The target was an acetyltransferase (GNAT) family protein from Eubacteriales.

Target sequence: MNIEGNSIKRIDCSEIQNCFSFWDFEKNIEKRKRIEFEVENNIRIMYAYILNKRYIAGMSLRPMDNRTMYLSYLAVNEEYRNQGIGSEMIRYACQTSKNIGFSYLILNVDHDNTRAGSLYKKLGFSEFKNDGKTIVMCKQLD

Starting minibinder sequence: VTSLVEFLRLLLRNPEYQQSLRRMARAALGPGASEEEIDAMTRKSLAYLRELLRELEAEGIDDDDEENRV

In silico complex, binder last:
């Protein structure tokens, strides 16, 4: 099985076009260009889960403050959901963020998305902020 | 979550937050990189972030809706 993520790798700007089955950046050219700019300039790191040369999931890491990394754009191709791929991505994000020197990893979840919230709690996240619509969840990376 | 615009404002004003960019630069360059190389990349990243902030403020775009779909 994949420990270093033989199926998970950092991707560059030229690979974002392989990810349109789970990211809708093709439709929003301005957002795509901004994301590519951030990746090119080391403001954001993007990862993809690759299975049999097919890009089936992705995620983004960018700093939120001195010690906190922000996990976003976590998405899994619909055909491959509910197979533990999201959990593998999150575990990879935790380890990578820790290795880079961050102390915390945060993410957002909709208040009414109890399934995702339960998954994140099982992975060691807990509620940090709640504005009634969105919950910010946080995991300490020690 | 803190929006990207708010994060950029805090980052560019507060040198302590800029250490996060330095860690990103070190990770990108690898274990053999000199402190001078890491500093240069960090300065380049900061310059690009200043430009990005100007663009976001001019357009009125707030980019904190970076949905997770799992």
């Amino acid at each position: 099985m994949n420990i270093e993520g033989n199926s998970i790798k950092r991707i560059d700007c030229s690979e974002i076009q392989n990810c349109f089955s789970f990211w809708d950046f093709e439709k929003n050219i301005e957002k795509r260009k901004r994301i590519e700019f951030e990746v090119e300039n080391n403001i954001r790191i993007m990862y993809a889960y690759i299975l049999n040369k097919r890009y089936i999931a992705g995620m983004s890491l960018r700093p939120m403050d001195n010690r906190t990394m922000y996990l976003s754009y976590l998405a899994v191709n619909e055909e491959y959901r509910n197979q533990g791929i999201g959990s593998e991505m999150i575990r990879y994000a935790c380890q990578t963020s820790k290795n880079i020197g961050f102390s915390y990893l945060i993410l957002n979840v909709d208040h009414d998305n109890t399934r995702a919230g339960s998954l994140y709690k099982k992975l060691g996240f807990s509620e940090f902020k709640n504005d009634g619509k969105t919950i910010v969840m946080c995991k300490q990376l020690d | 979550v803190t929006s990207l615009v708010e994060f950029l404002r805090l980052l560019l004003r507060n040198p302590e937050y800029q250490q996060s960019l330095r860690r990103m630069a070190r990770a990108a360059l690898g274990p053999g990189a000199s402190e001078e190389e890491i500093d240069a990349m960090t300065r380049k990243s900061l310059a690009y972030l200043r430009e990005l902030l100007r663009e976001l403020e001019a357009e009125g775009i707030d980019d904190d809706d970076e949905e997770n779909r799992v």

All complexes described here were modeled, and every outcome is a prediction rather than a measurement.

The first variant, M24Y/Y48H/E66V, was predicted to destabilize the complex severely relative to the starting baseline. Binder Met24, in helix 2, had rested against target Ile45, Pro63 and Phe102, and binder Tyr48, in helix 3, against target Phe37 and Asn41. In the binder's tail, Glu66 had formed salt bridges with target Arg44 and Arg62, which valine cannot make. No reliable pose emerged, and no single substitution could be blamed.

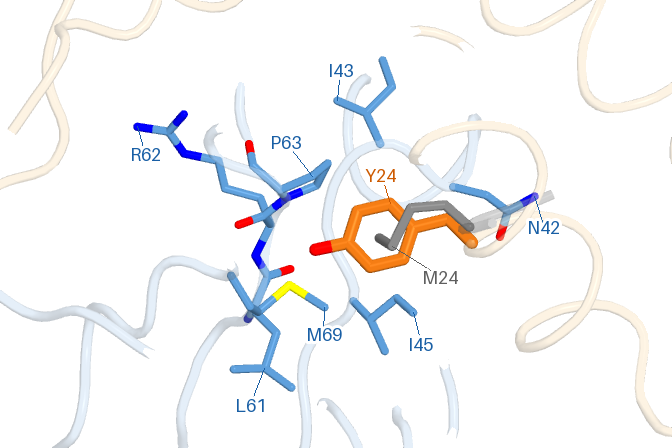
M24Y is shown near target Ile45 and Pro63, with the old side chain gray, the new one orange and target residues blue. Dashes in these pictures mark polar contacts in a single prediction; the text counts only contacts that most of the models share.

F7L/S45L/E66D was also predicted to be highly damaging. It removed the helix 1 ring that lay against target Pro63 and Met64, removed the helix 3 hydroxyl that bonded to the backbone of target Asn41, and shortened the tail's acidic side chain. Any of these might have mattered, but the binder could not be placed with confidence.

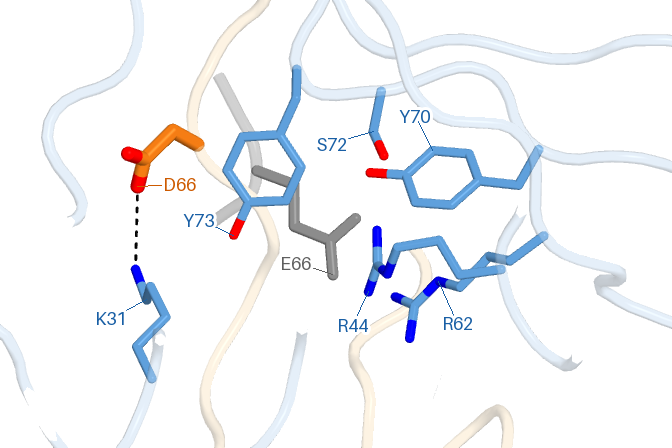
E66D is shown with target Arg44, Arg62, Ser72 and Tyr73.

On its own, M24Y was predicted to destabilize the complex. The pose was again uncertain, but the hydrophobic patch formed by target Ile45, Pro63 and Phe102 probably accommodated flexible methionine more easily than a rigid ring with a polar tip.

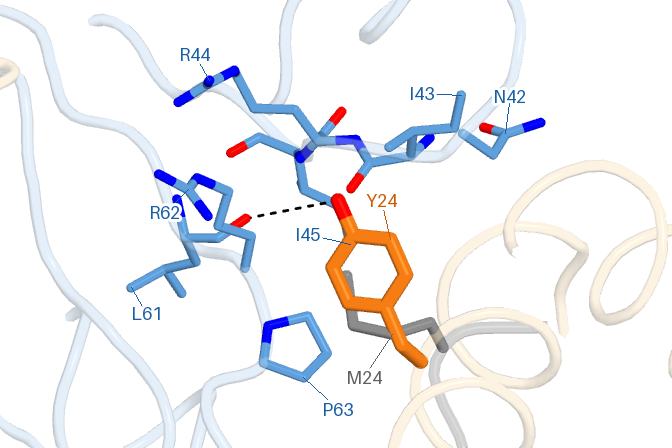
M24Y is shown with target Asn42, Ile45 and Pro63.

R23Q, in helix 2, was predicted to be tolerated. Arginine had hydrogen-bonded to the backbone of target Asn66 and touched target Ile100 and Gly101. Glutamine instead bonded to the backbone of target Gly101 and leaned on neighboring Phe102, apparently an even exchange. The baseline was kept.

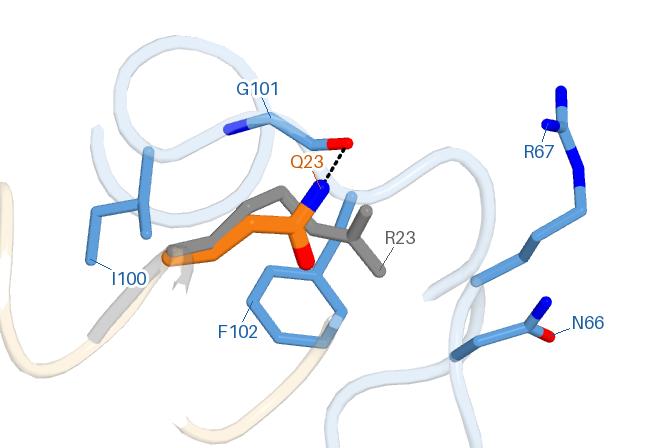
R23Q is shown with target Asn66, Gly101 and Phe102.

The tail substitution D63L was predicted to make little difference and was not retained. Leucine gave up a salt bridge with target Arg34, while the backbone of binder Ser20 gained a hydrogen bond to target Asn66. The salt bridge therefore seemed dispensable.

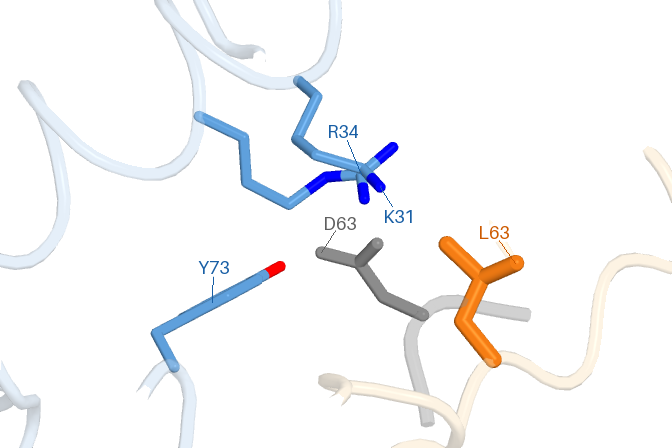
D63L is shown with target Lys31, Arg34 and Tyr73.

F7I was predicted to be damaging. No dependable pose was available to explain this, although a β-branched side chain may have covered target Pro63 and Met64 less well than the broad phenyl ring.

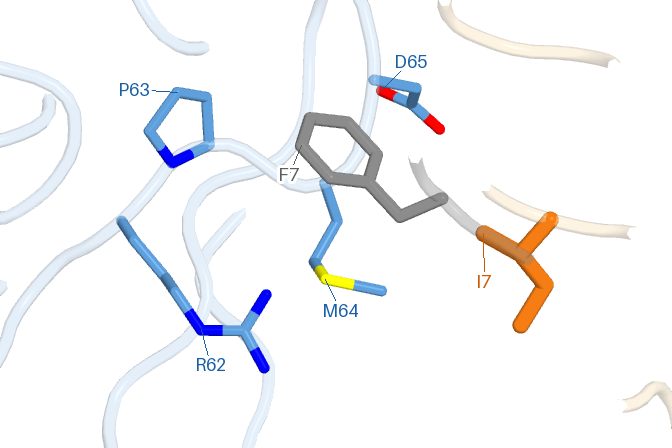
F7I is shown with target Arg62, Pro63 and Met64.

Y48A was predicted to stabilize the complex greatly and became the baseline. Alanine still touched target Phe37 and Asn41, while helix 2 gained contacts: binder Leu21 met target Ile43, binder Arg23 packed against target Asn66, and the backbone of binder Met24 bonded to target Asn42. The bulky tyrosine had plausibly kept the helices from settling onto the target.

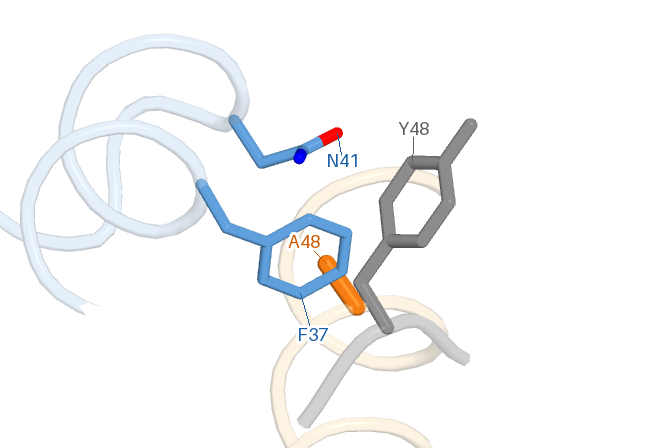
Y48A is shown with target Phe37 and Asn41.

Against this new baseline, L10R was predicted to be neutral and was set aside. Neither side chain at this helix 1 position engaged the target consistently. The recently gained packing of binder Leu21 and Arg23 disappeared without evident cost, so those contacts alone were unlikely to explain the benefit of Y48A.

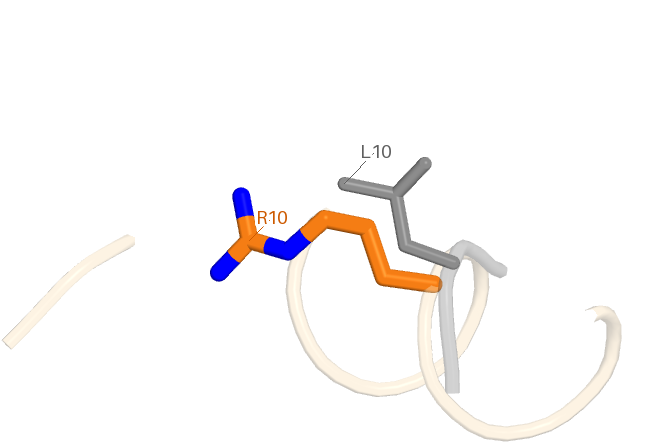
L10R is shown with no target residue close enough to draw.

D64A was predicted to be tolerated, leaving the baseline unchanged. This tail position had no persistent target partner as either aspartate or alanine, although binder Leu21 again lost touch with target Ile43.

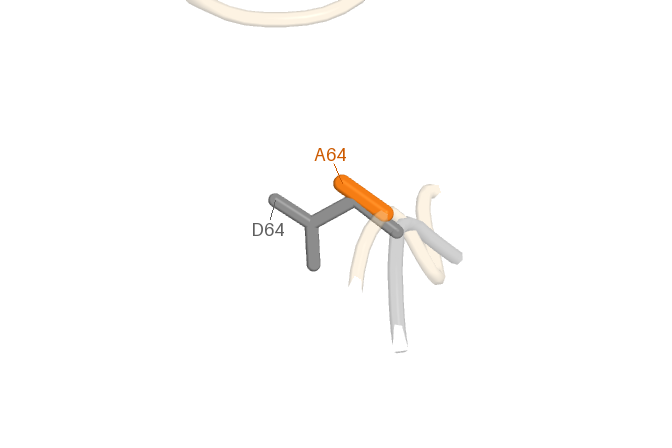
D64A is shown without target residues, as none lay near enough.

For S45L/D65Y/E67V, the prediction was a strongly destabilized complex. In the tail, binder Tyr65 hydrogen-bonded to target Asp110, while valine at binder position 67 removed an acid near that same aspartate and made a backbone bond with target Leu74. Binder Leu45, however, exchanged serine's hydrogen bond to target Asn41 for packing against target Asn42. That loss may have outweighed the new contacts, but the substitutions were not tested separately.

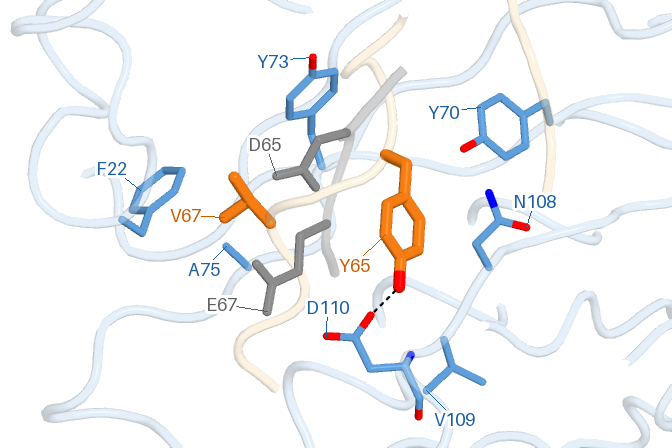
D65Y/E67V is shown with target Tyr70, Tyr73, Asn108 and Asp110.

L10E was predicted to leave stability essentially unchanged and was not adopted. Like arginine before it, glutamate found no lasting target contact, which suggested that charge here mattered little in this baseline.

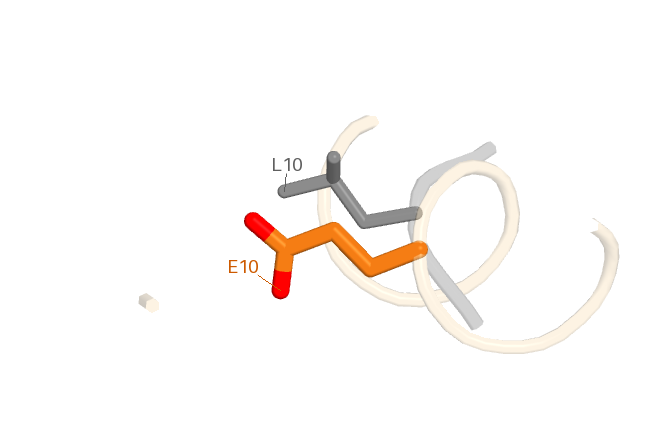
L10E is shown with no target residue within drawing distance.

S45P/A48E/I61L was predicted to be severely damaging. Binder Pro45 touched target Asn41 without the former hydrogen bond and may have distorted helix 3. Binder Glu48 put bulk and charge against target Phe37 and lost contact with target Asn41, while binder Leu61, in a loop, only grazed target Arg34. The two helical substitutions were the likelier causes, though neither was isolated.

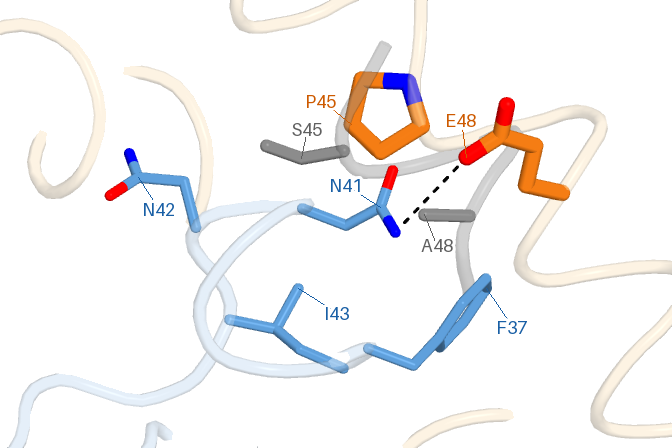
S45P/A48E is shown with target Phe37, Asn41, Asn42 and Ile43.

L49A was predicted to be advantageous and joined Y48A in the baseline. Leucine had packed against target Ile43, which alanine scarcely reached. Elsewhere, binder Leu4 and Phe7 gained contacts with target Arg62 and Pro63, respectively, and binder Glu59 no longer sat near the like-charged target Glu30. Trimming helix 3 again seemed to improve the fit of other parts of the binder.

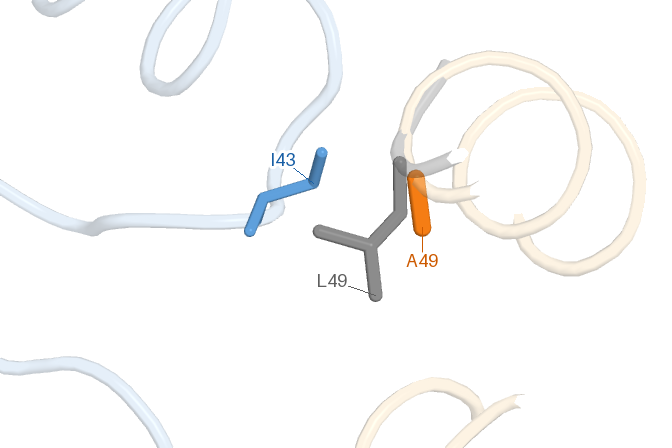
L49A is shown with target Ile43.

Repeated on this baseline, D64A was again predicted to be neutral and was not carried forward. The position still made no sustained contact with the target.

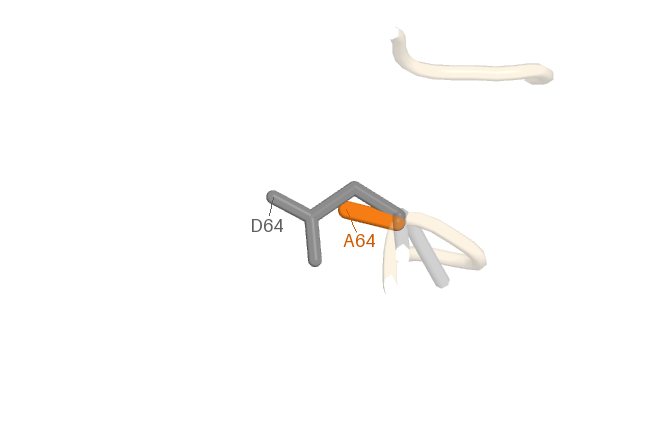
D64A is shown with no target residue near enough to include.

L10R/L11V/R23H was predicted to stabilize the complex and became the baseline. Binder Arg10 and Val11 both packed against target Met64, where neither leucine had made steady contact. Binder His23 gave up arginine's hydrogen bonds to target Asn66 and lay against target Phe102, while binder Phe7 shifted from target Pro63 to Arg62 and Tyr70. Fuller coverage of target Met64 may have helped, but L10R alone had been neutral on an earlier baseline, and the gain could only be assigned to the combination.

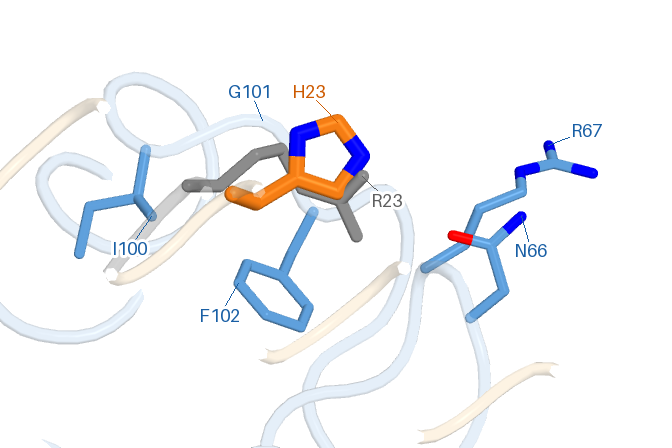
R23H is shown with target Asn66, Ile100, Gly101 and Phe102.

E66Y was predicted to destabilize the complex and was rejected. Glutamate had paired with target Arg44 and Arg62 and hydrogen-bonded to target Ser72, with a backbone bond to target Tyr73. Tyrosine lost this network and engaged target Asp110 instead, probably a poor replacement for an acid serving two arginines.

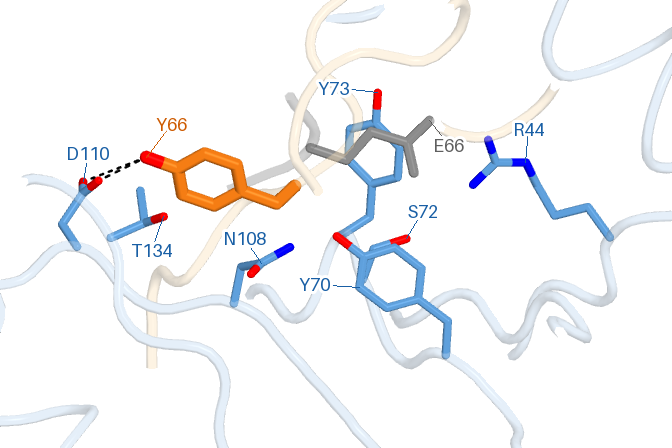
E66Y is shown with target Arg44, Ser72, Tyr73 and Asp110.

The best design overall carried L10R/L11V/R23H/Y48A/L49A. It was predicted to form a far more stable complex than the starting design, and its interface was modeled with confidence.

Final sequence: VTSLVEFLRRVLRNPEYQQSLRHMARAALGPGASEEEIDAMTRKSLAAARELLRELEAEGIDDDDEENRV

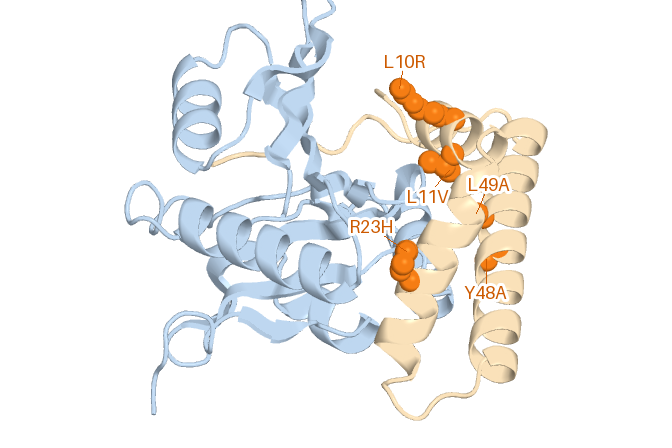
The final complex is shown with the target pale blue, the binder pale orange and the side chains of L10R/L11V/R23H/Y48A/L49A as orange spheres.

Taken together, the predictions favored small side chains at binder positions 48 and 49, facing target Phe37, Asn41 and Ile43. They also favored an aromatic ring at binder position 7 beside target Met64, flexible hydrophobic methionine at position 24 against target Ile45, Pro63 and Phe102, and glutamate at position 66 for target Arg44 and Arg62. Binder Arg10, Val11 and His23 were favored as a set. Binder Ser45 appeared worth keeping for its bond to target Asn41, although it was only ever replaced alongside other residues. The binder's last three residues held contacts around target Leu74 but were never varied, while positions 63 and 64 tolerated losing their charge. The predictions argued against bulky side chains at binder positions 48 and 49, isoleucine at 7, tyrosine at 24 and loss of the glutamate at 66.